The starting design is a nanobody against an HPt (histidine-containing phosphotransfer) domain-containing protein from Thiohalophilus, and it sits on a largely helical face. All structures and outcomes here are computed, so a change in binding is a prediction and not a measurement.

Target: MAENSSSTDNRALLDKDQALEQAGGSESLARELFGMLLDDLPVLRQQLQQAIADDRADAMWDHAHKLYGSTVYCGVPALREAARAMEECIKQQNKAELTACFAQLAAEIERLLEQGPQLTEQLRRDE

Starting nanobody: QVQLQESGGGLVQAGGSLRLSCAASGNSISNAAMGWYRQAPGKEREFVAAIIRYDSTYYADSVKGRFTISRDNAKNTVYLQMNSLKPEDTAVYYCASPLSGYWGQGTQVTVSS

In silico complex, binder last:
Amino acid sequence: MAENSSSTDNRALLDKDQALEQAGGSESLARELFGMLLDDLPVLRQQLQQAIADDRADAMWDHAHKLYGSTVYCGVPALREAARAMEECIKQQNKAELTACFAQLAAEIERLLEQGPQLTEQLRRDE
Amino acid sequence: QVQLQESGGGLVQAGGSLRLSCAASGNSISNAAMGWYRQAPGKEREFVAAIIRYDSTYYADSVKGRFTISRDNAKNTVYLQMNSLKPEDTAVYYCASPLSGYWGQGTQVTVSS
């Protein structure tokens, strides 16, 4: 499903300005929140994957909504958009498309986890 | 599912104090990132204070030295002690769990000169 919003134009893994704004300009707080997000993502991914495998619509929604909520204030626009799109897939009850929607979300999670240490360092002030 | 309920807002004279409370139900907040944000009329919501793992605390520059965030794990509650209040502190104050996306409904703080 294609979404025609500014979210597709915000494919950055990390938006430093947004992360800092949500952390009140504190680079150290932004780095801590981002690190906690990175620690949470493997568990959130596994929980959602399991809910899909078990065909549990209520659990699918709960895990996807929690994942989306966790991305809203951390300056992670690519992941946030993938999480929003996953929520829409679940709402539309398109079982055939759930695997594809999850694959897109999982890919964005993996991108973020792979680059996480480098991105965390980018949240430092001018060095 | 976590529910957050703020209380303690009200009208206060400049220079006065208020203590806001944010009672959480559903899940423990003991190691969660919890925060206070505020929104004044016509302005964007802005960060006020956060308490994260190991009770490390962070404050916006505009409130440092005047506001103190704390957490009582036994009561599953986060507090914001606001001292030396100024008219520019007037806003709706929101409690949030930013890494879970949960927000309270807000409590009004009005500081009159």
């Amino acid at each position: 499903m294609a979404e025609n919003s500014s979210s597709t134009d915000n494919r950055a893994l990390l938006d430093k300005d947004q992360a800092l704004e949500q952390a009140g300009g504190s680079e150290s707080l932004a780095r801590e929140l981002f690190g906690m997000l990175l620690d949470d993502l493997p568990v959130l991914r596994q929980q959602l994957q399991q809910a899909i495998a078990d065909d549990r619509a209520d659990a699918m929604w709960d895990h996807a909504h929690k994942l989306y909520g966790s991305t809203v204030y951390c300056g992670v626009p690519a992941l946030r958009e993938a999480a929003r799109a996953m929520e829409e897939c679940i709402k539309q009850q398109n079982k055939a498309e759930l695997t594809a929607c999850f694959a897109q979300l999982a890919a964005e999670i993996e991108r973020l986890l792979e680059q996480g240490p480098q991105l965390t360092e980018q949240l430092r002030r001018d060095e | 599912q976590v529910q957050l309920q703020e209380s303690g807002g009200g009208l206060v004279q400049a220079g006065g104090s208020l203590r806001l409370s944010c009672a959480a139900s559903g899940n423990s907040i003991s190691n969660a990132a919890m925060g206070w944000y505020r929104q004044a009329p016509g302005k964007e919501r802005e960060f006020v204070a956060a308490i994260i793992r190991y009770d490390s605390t962070y404050y916006a520059d505009s409130v440092k030295g005047r506001f103190t965030i704390s957490r009582d794990n036994a009561k599953n509650t986060v507090y914001l002690q606001m001292n030396s209040l100024k008219p520019e502190d007037t806003a709706v104050y929101y409690c949030a769990s930013p890494l879970s996306g949960y927000w309270g409904q807000g409590t009004q703080v009005t500081v009159s000169s």

Numbering runs sequentially along each chain, with no antibody scheme. The binder's CDR2 lies over the target's S28, L29, E32 and M36, and its CDR3 meets L33, M36 and Y73. From the framework, F47 rests on the target's A23, G24 and L29, while R45 and W103 hydrogen-bond to its Y73.

Problem: In CDR2, R53 forms salt bridges with the target's E32 and D39 and lies against M36, while Y58 covers S28 and L29. What does R53D/Y58R do?

Solution: Predicted affinity decreases sharply, and the mutant has no reliable pose. Placing an acid beside two target acids probably causes repulsion, though Y58R may also contribute.

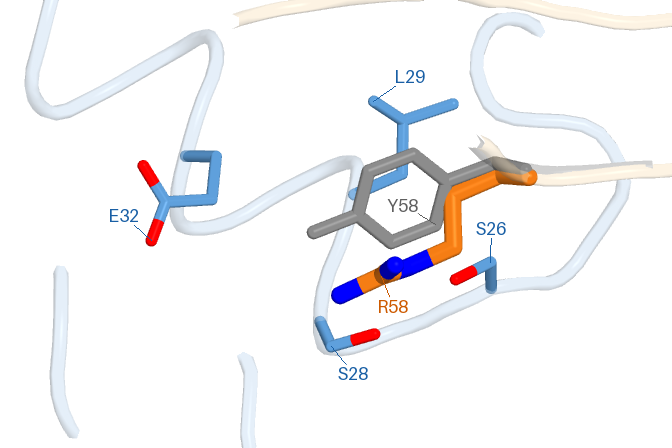
Y58R, overlaid on the earlier pose near S28 and L29, with the old side chain gray, the new one orange and target residues blue. Each close-up shows one of several predicted models, with close polar atoms joined by dashes; only those that persist from model to model count as bonds in the text.

Problem: In CDR3, P98 rests on the target's Y73, and L99 on L33 and M36. How does P98V/L99F fare?

Solution: It is inferior by the score. V98 adds the target's L33, and F99 adds C74 and a backbone hydrogen bond with S70, but binder A50 leaves L29. The extra bulk may shift the binder.

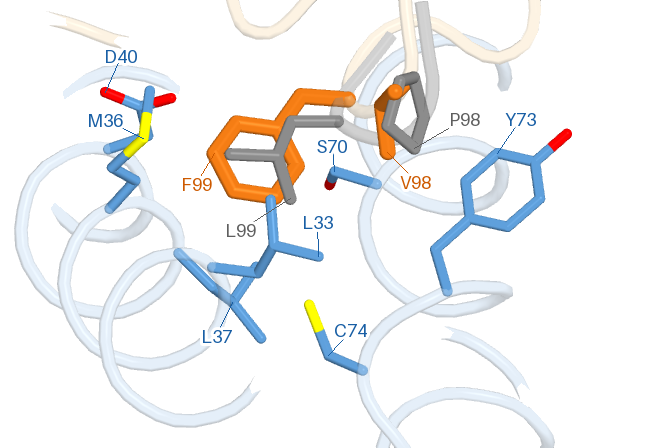
P98V/L99F near the target's L33, M36, S70 and Y73.

Problem: N31 in CDR1 grazes the target's M36, and I52 in CDR2 leans on E32. What follows from N31G/I52L?

Solution: Predicted affinity decreases. L52 adds the target's L29 and M36, binder Y37 hydrogen-bonds to the Q22 backbone, and R53 pairs with D40. These gains do not explain the decline.

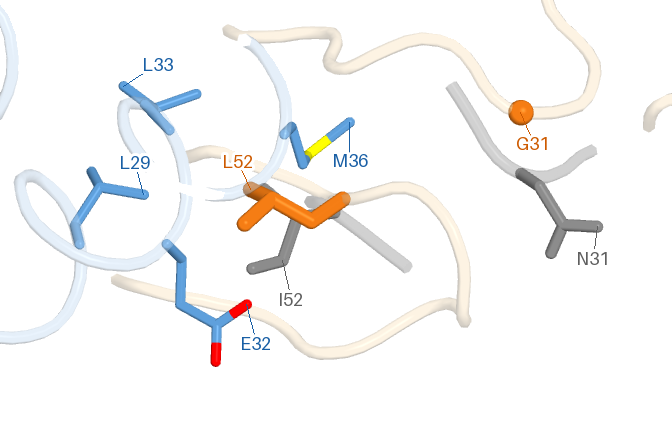
N31G/I52L beside the target's L29, E32 and M36.

Problem: Binder A50 and Y58 both touch the target's L29, and R53 pairs with E32 and D39. What about A50Y/R53K/Y58D?

Solution: The mutant is far inferior by the score and cannot be placed with confidence. Crowding at 50, a shorter cation at 53 or the lost ring at 58 could each be responsible.

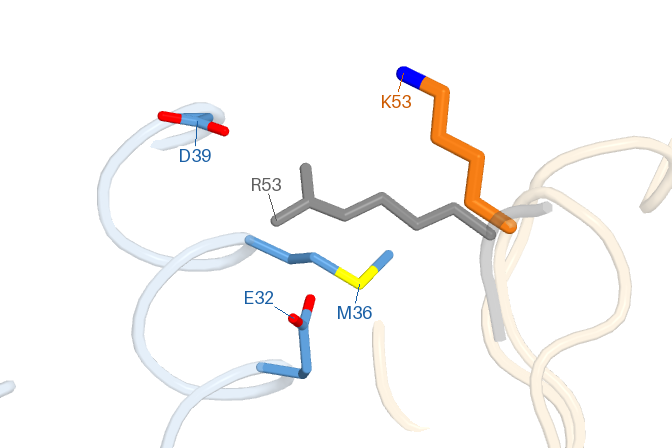
R53K on the earlier pose, near the target's E32, M36 and D39.

Problem: Y58I/P98R changes binder residues that lie on the target's S28 and L29, and on Y73, respectively. What happens?

Solution: Predicted affinity decreases steeply, with no dependable pose. Isoleucine lacks a broad ring, and arginine may bring charge into a largely nonpolar patch.

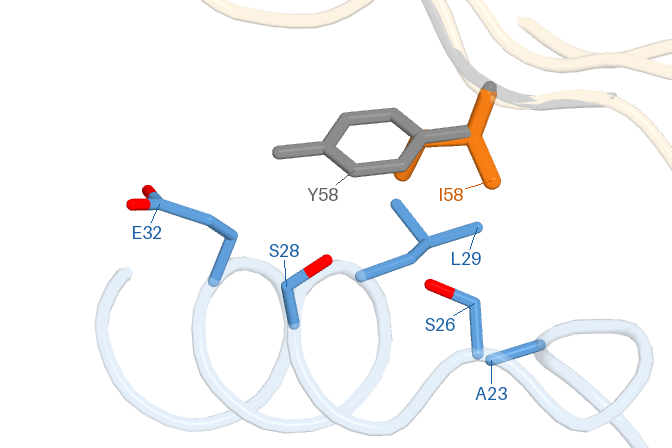
Y58I on the earlier pose, near the target's S28 and L29.

Problem: Binder R53 meets the target's E32, M36 and D39, and L99 meets L33 and M36. How does R53F/L99T compare?

Solution: By the score it is far inferior, and its placement is uncertain. Phenylalanine cannot form salt bridges, a plausible cost that cannot be separated from L99T.

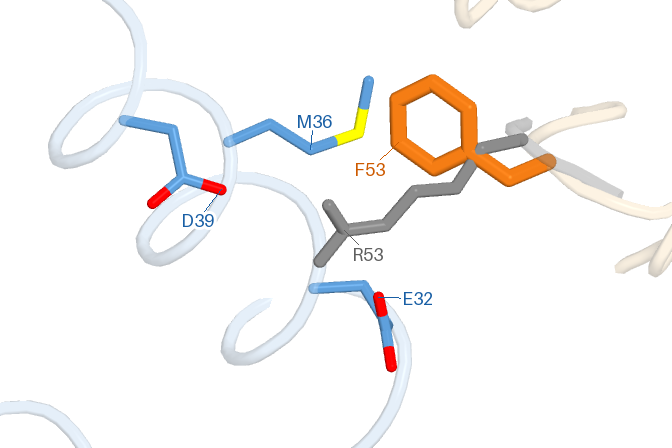
R53F on the earlier pose, by the target's E32, M36 and D39.

Problem: A33 in CDR1 sits against the target's M36, and S100 in CDR3 brushes G69 and S70. What comes of A33Q/S100R?

Solution: There is a large decrease in predicted affinity, and no convincing pose emerges. Either longer side chain may lack room.

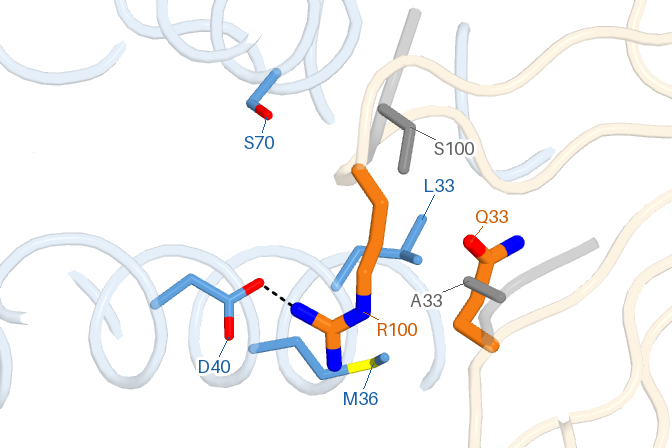
A33Q/S100R near the target's M36, D40 and S70.

Problem: Binder P98 touches the target's Y73, and L99 touches L33 and M36. What does P98Y/L99A do?

Solution: Predicted affinity increases, making this the current lead. Y98 spans the target's L33 and Y73, while A99 only skims K66 and S70. Binder Y37 hydrogen-bonds to the Q22 backbone and Y102 meets H65, although R53 loses M36 and D39. A ring at 98 may fill the site best when its neighbor is small.

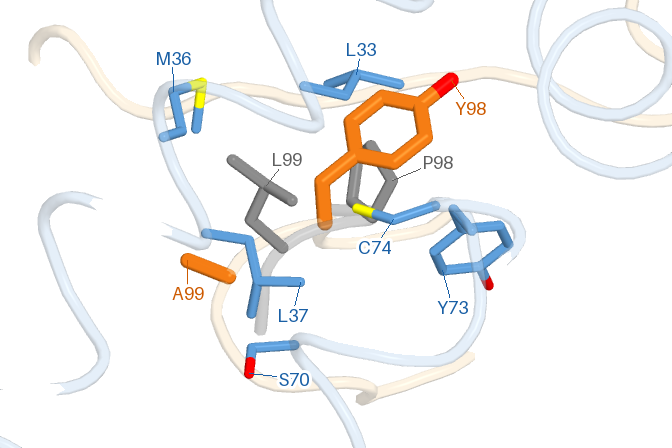
P98Y/L99A near the target's L33, M36 and Y73.

Problem: Binder Y58 covers the target's S28 and L29, and G101 in CDR3 lightly touches G69 and S70. What is the effect of Y58H/G101L?

Solution: The mutant is far inferior by the score. H58 keeps the same partners and L101 reaches the target's Y68 and V72, but binder Y102 loses H65. A side chain at 101 may displace the loop.

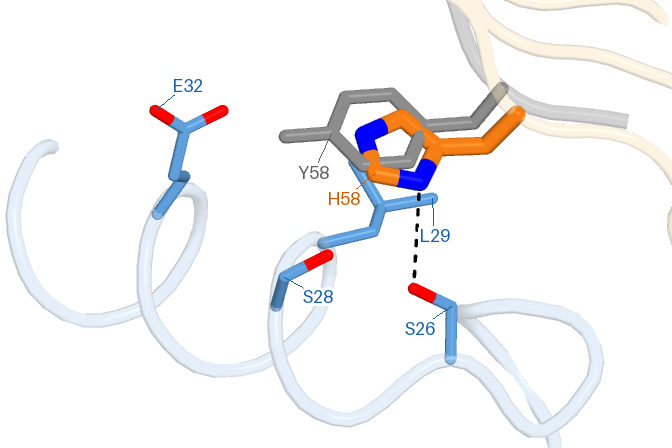
Y58H beside the target's S28 and L29.

Problem: In CDR3, S97 grazes the target's Y73, and S100 skims H65, K66 and G69. How does S97E/S100T fare?

Solution: It is superior by the score and becomes the current lead. E97 has no lasting target contact, T100 rests on the target's K66, and binder G101 gains a backbone hydrogen bond with G69. Threonine's extra methyl may help seat the loop, though neither edit is tested alone.

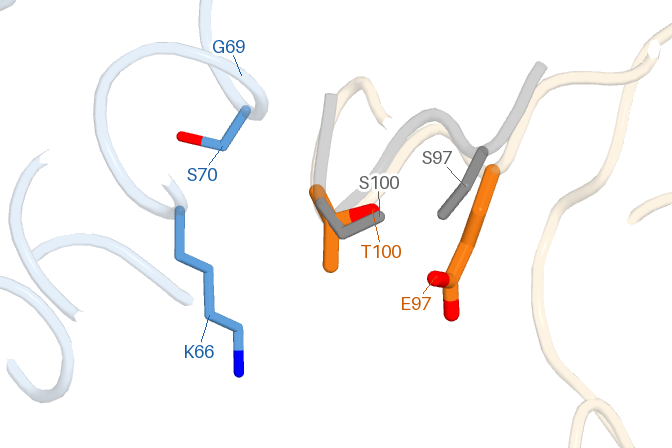
S97E/S100T near the target's K66, G69 and S70.

Problem: In CDR2, I52 leans on the target's E32, Y54 has no consistent partner, and Y58 covers S28 and L29. What about I52L/Y54S/Y58W?

Solution: Predicted affinity increases, and the current lead takes up all three edits. L52 and W58 both contact the target's L29 and E32, W58 hydrogen-bonds to S28, and S54 stays free. Binder R53 regains M36 and trades E32 for D40. Tryptophan's broad ring and NH plausibly suit this partly polar surface. I52L also appeared in an inferior mutant, so its own contribution is unclear.

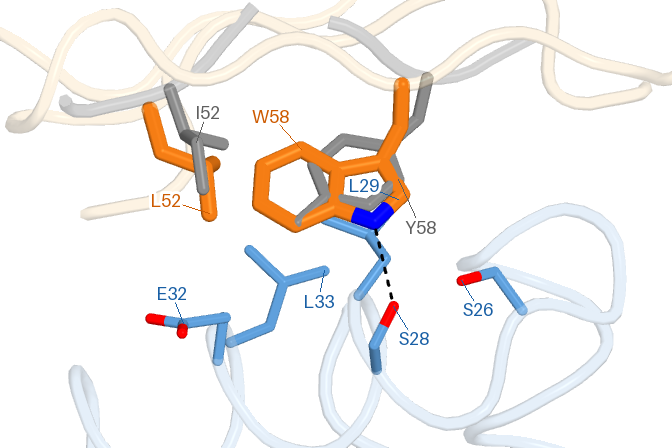
I52L/Y58W against the target's S28, L29 and E32.

Problem: Binder R53 now holds the target's M36 and D40, while G101 brushes G69, S70 and Y73. What follows from R53K/G101D?

Solution: Predicted affinity decreases greatly. K53 keeps no stable contact, and D101 only grazes the target's H65, Y68, G69 and V72. Positive charge alone may not replace arginine's reach, and aspartate may fit poorly too.

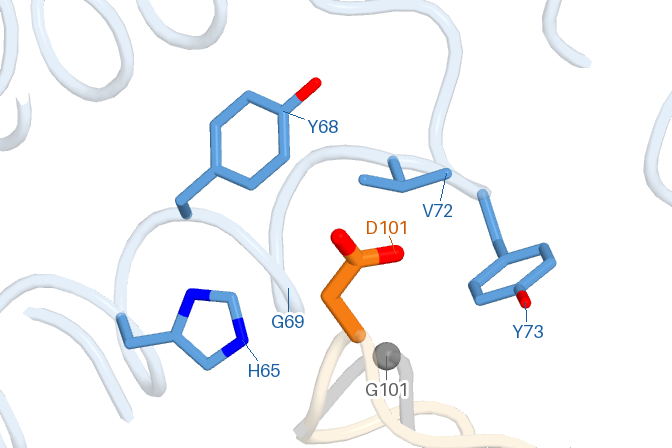
G101D near the target's H65, Y68, G69 and V72.

Problem: R53I/G101E changes the same binder residues, one paired with the target's D40 and one near G69. How does it compare?

Solution: It is far inferior by the score, with no trustworthy pose. Isoleucine cannot pair with an acid, and glutamate may crowd the target's helix.

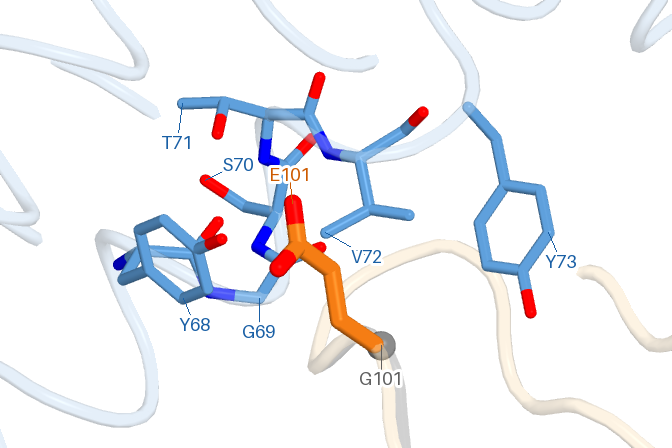
G101E on the earlier pose, near the target's G69, V72 and Y73.

Problem: Binder L52 lies on the target's L29 and E32, and T100 on K66. What does L52A/T100I do?

Solution: Predicted affinity decreases. A52 loses the target's L29 and I100 only skims K66, G69 and S70, although binder W58 settles against S28. Looser packing at both edited sites is a likely cause.

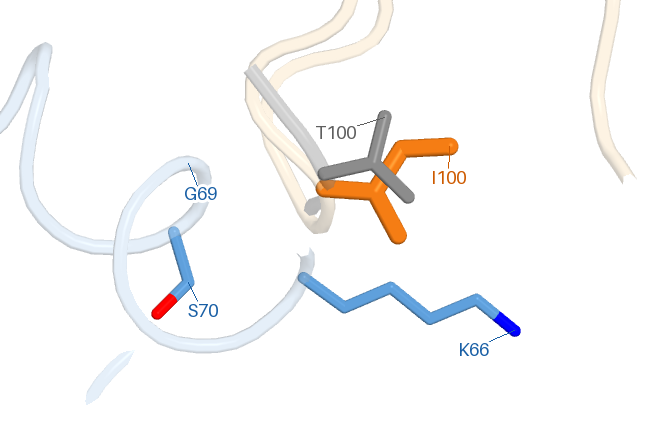
T100I by the target's K66, G69 and S70.

Problem: With binder L52 on the target's L29 and E32, and G101 close to G69, S70 and Y73, what comes of L52V/G101K?

Solution: The score marks it as far inferior. V52 keeps only the target's E32, K101 meets V72, and binder W58 rests on S28, while Y37 leaves Y73. Valine seems too short, and lysine may push CDR3 aside.

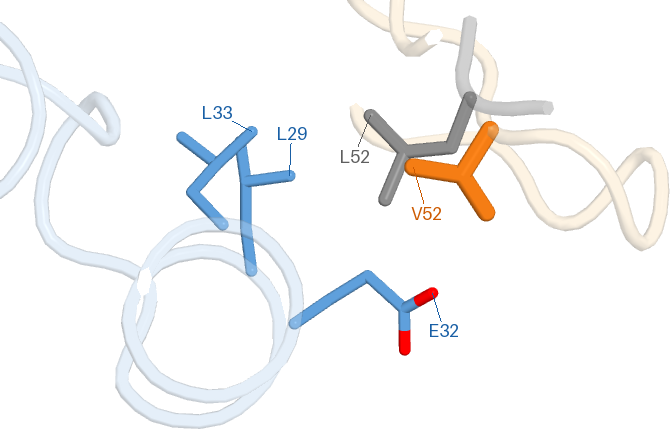
L52V near the target's L29 and E32.

Problem: Binder L52 contacts the target's L29 and E32, R53 contacts M36 and D40, and Y98 contacts L33 and Y73. What happens with L52N/R53L/Y98S?

Solution: Predicted affinity decreases drastically, and the pose is unresolved. Giving up two hydrophobic side chains and a salt bridge together probably leaves too little to anchor the binder.

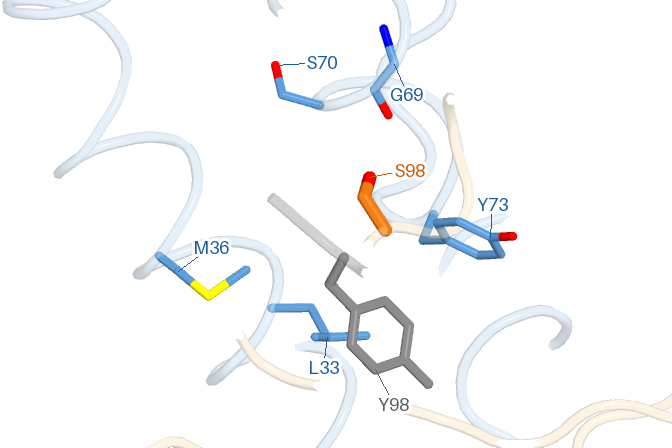
Y98S on the earlier pose, near the target's L33 and Y73.

Problem: Binder W58 meets the target's S28, L29 and E32, A99 brushes D40, K66 and S70, and T100 rests on K66. How does W58F/A99L/T100N fare?

Solution: This mutant is far inferior by the score. F58 touches the target's S28 and L29 but loses the hydrogen bond and E32. L99 gains M36, and N100 has no steady partner. The losses at 58 and 100 may outweigh that gain.

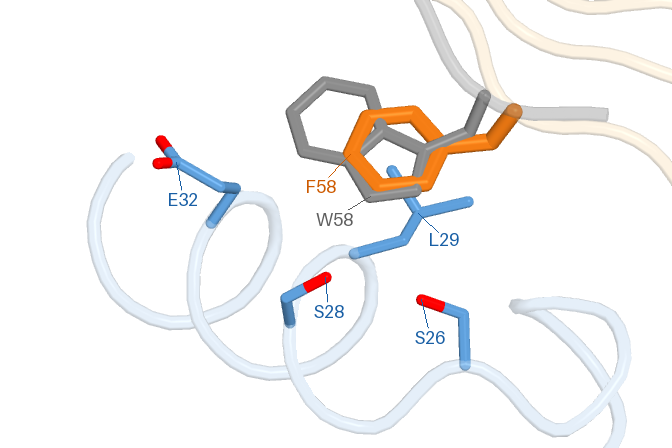
W58F beside the target's S28, L29 and E32.

Problem: Binder W58 hydrogen-bonds to the target's S28, Y98 spans L33 and Y73, and A99 makes only light contact. What about W58Y/Y98I/A99L?

Solution: A large decrease in predicted affinity follows. Y58 loses that bond and the target's E32, I98 keeps its partners, and L99 reaches L33 and M36. Binder Y37 loses its bond to Q22, suggesting that the rearranged bulk shifts the interface.

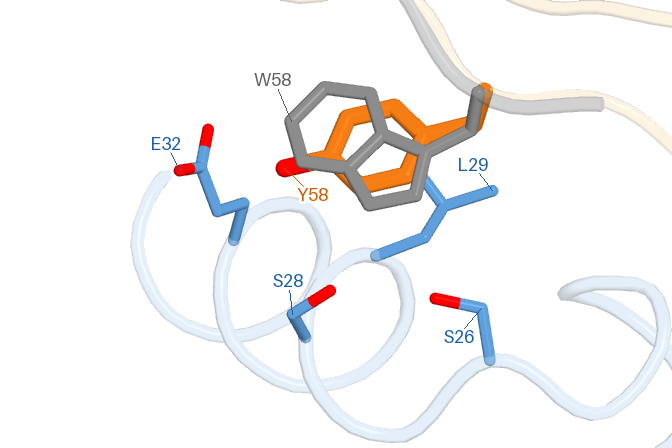
W58Y beside the target's S28, L29 and E32.

The best design overall carries I52L/Y54S/Y58W/S97E/P98Y/L99A/S100T. It is far superior to the start by the score, and its interface is predicted with confidence.

Final nanobody: QVQLQESGGGLVQAGGSLRLSCAASGNSISNAAMGWYRQAPGKEREFVAAILRSDSTWYADSVKGRFTISRDNAKNTVYLQMNSLKPEDTAVYYCAEYATGYWGQGTQVTVSS

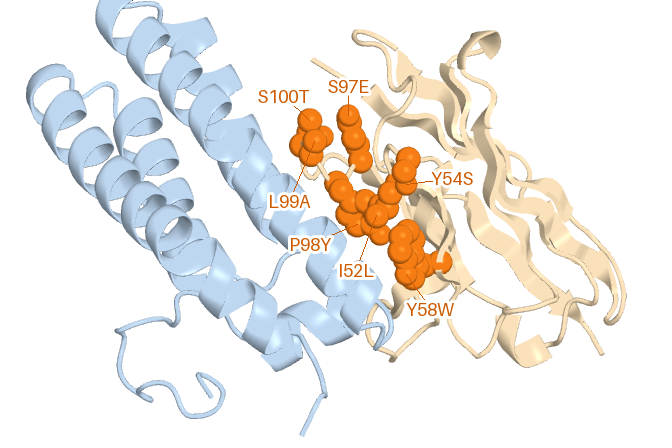
The final complex, with the target pale blue, the binder pale orange and the changed side chains as orange spheres.

The predictions favor a binder that covers the target's L29, L33, M36 and Y73 and adds a few polar anchors. Binder F47, A50, L52 and W58 surround L29, with W58 hydrogen-bonding to S28. A33 and R53 meet M36, and that arginine pairs with D40. An aromatic Y98 spans L33 and Y73 beside a small A99, T100 rests on K66, and framework Y37 links Y73 to the Q22 backbone.

The predictions disfavor replacing binder R53, even with lysine, adding a side chain at G101, shortening L52, shrinking W58 or enlarging A99. Every mutant combines edits, so these preferences are inferred from recurring patterns, and extra contacts alone do not reliably raise predicted affinity.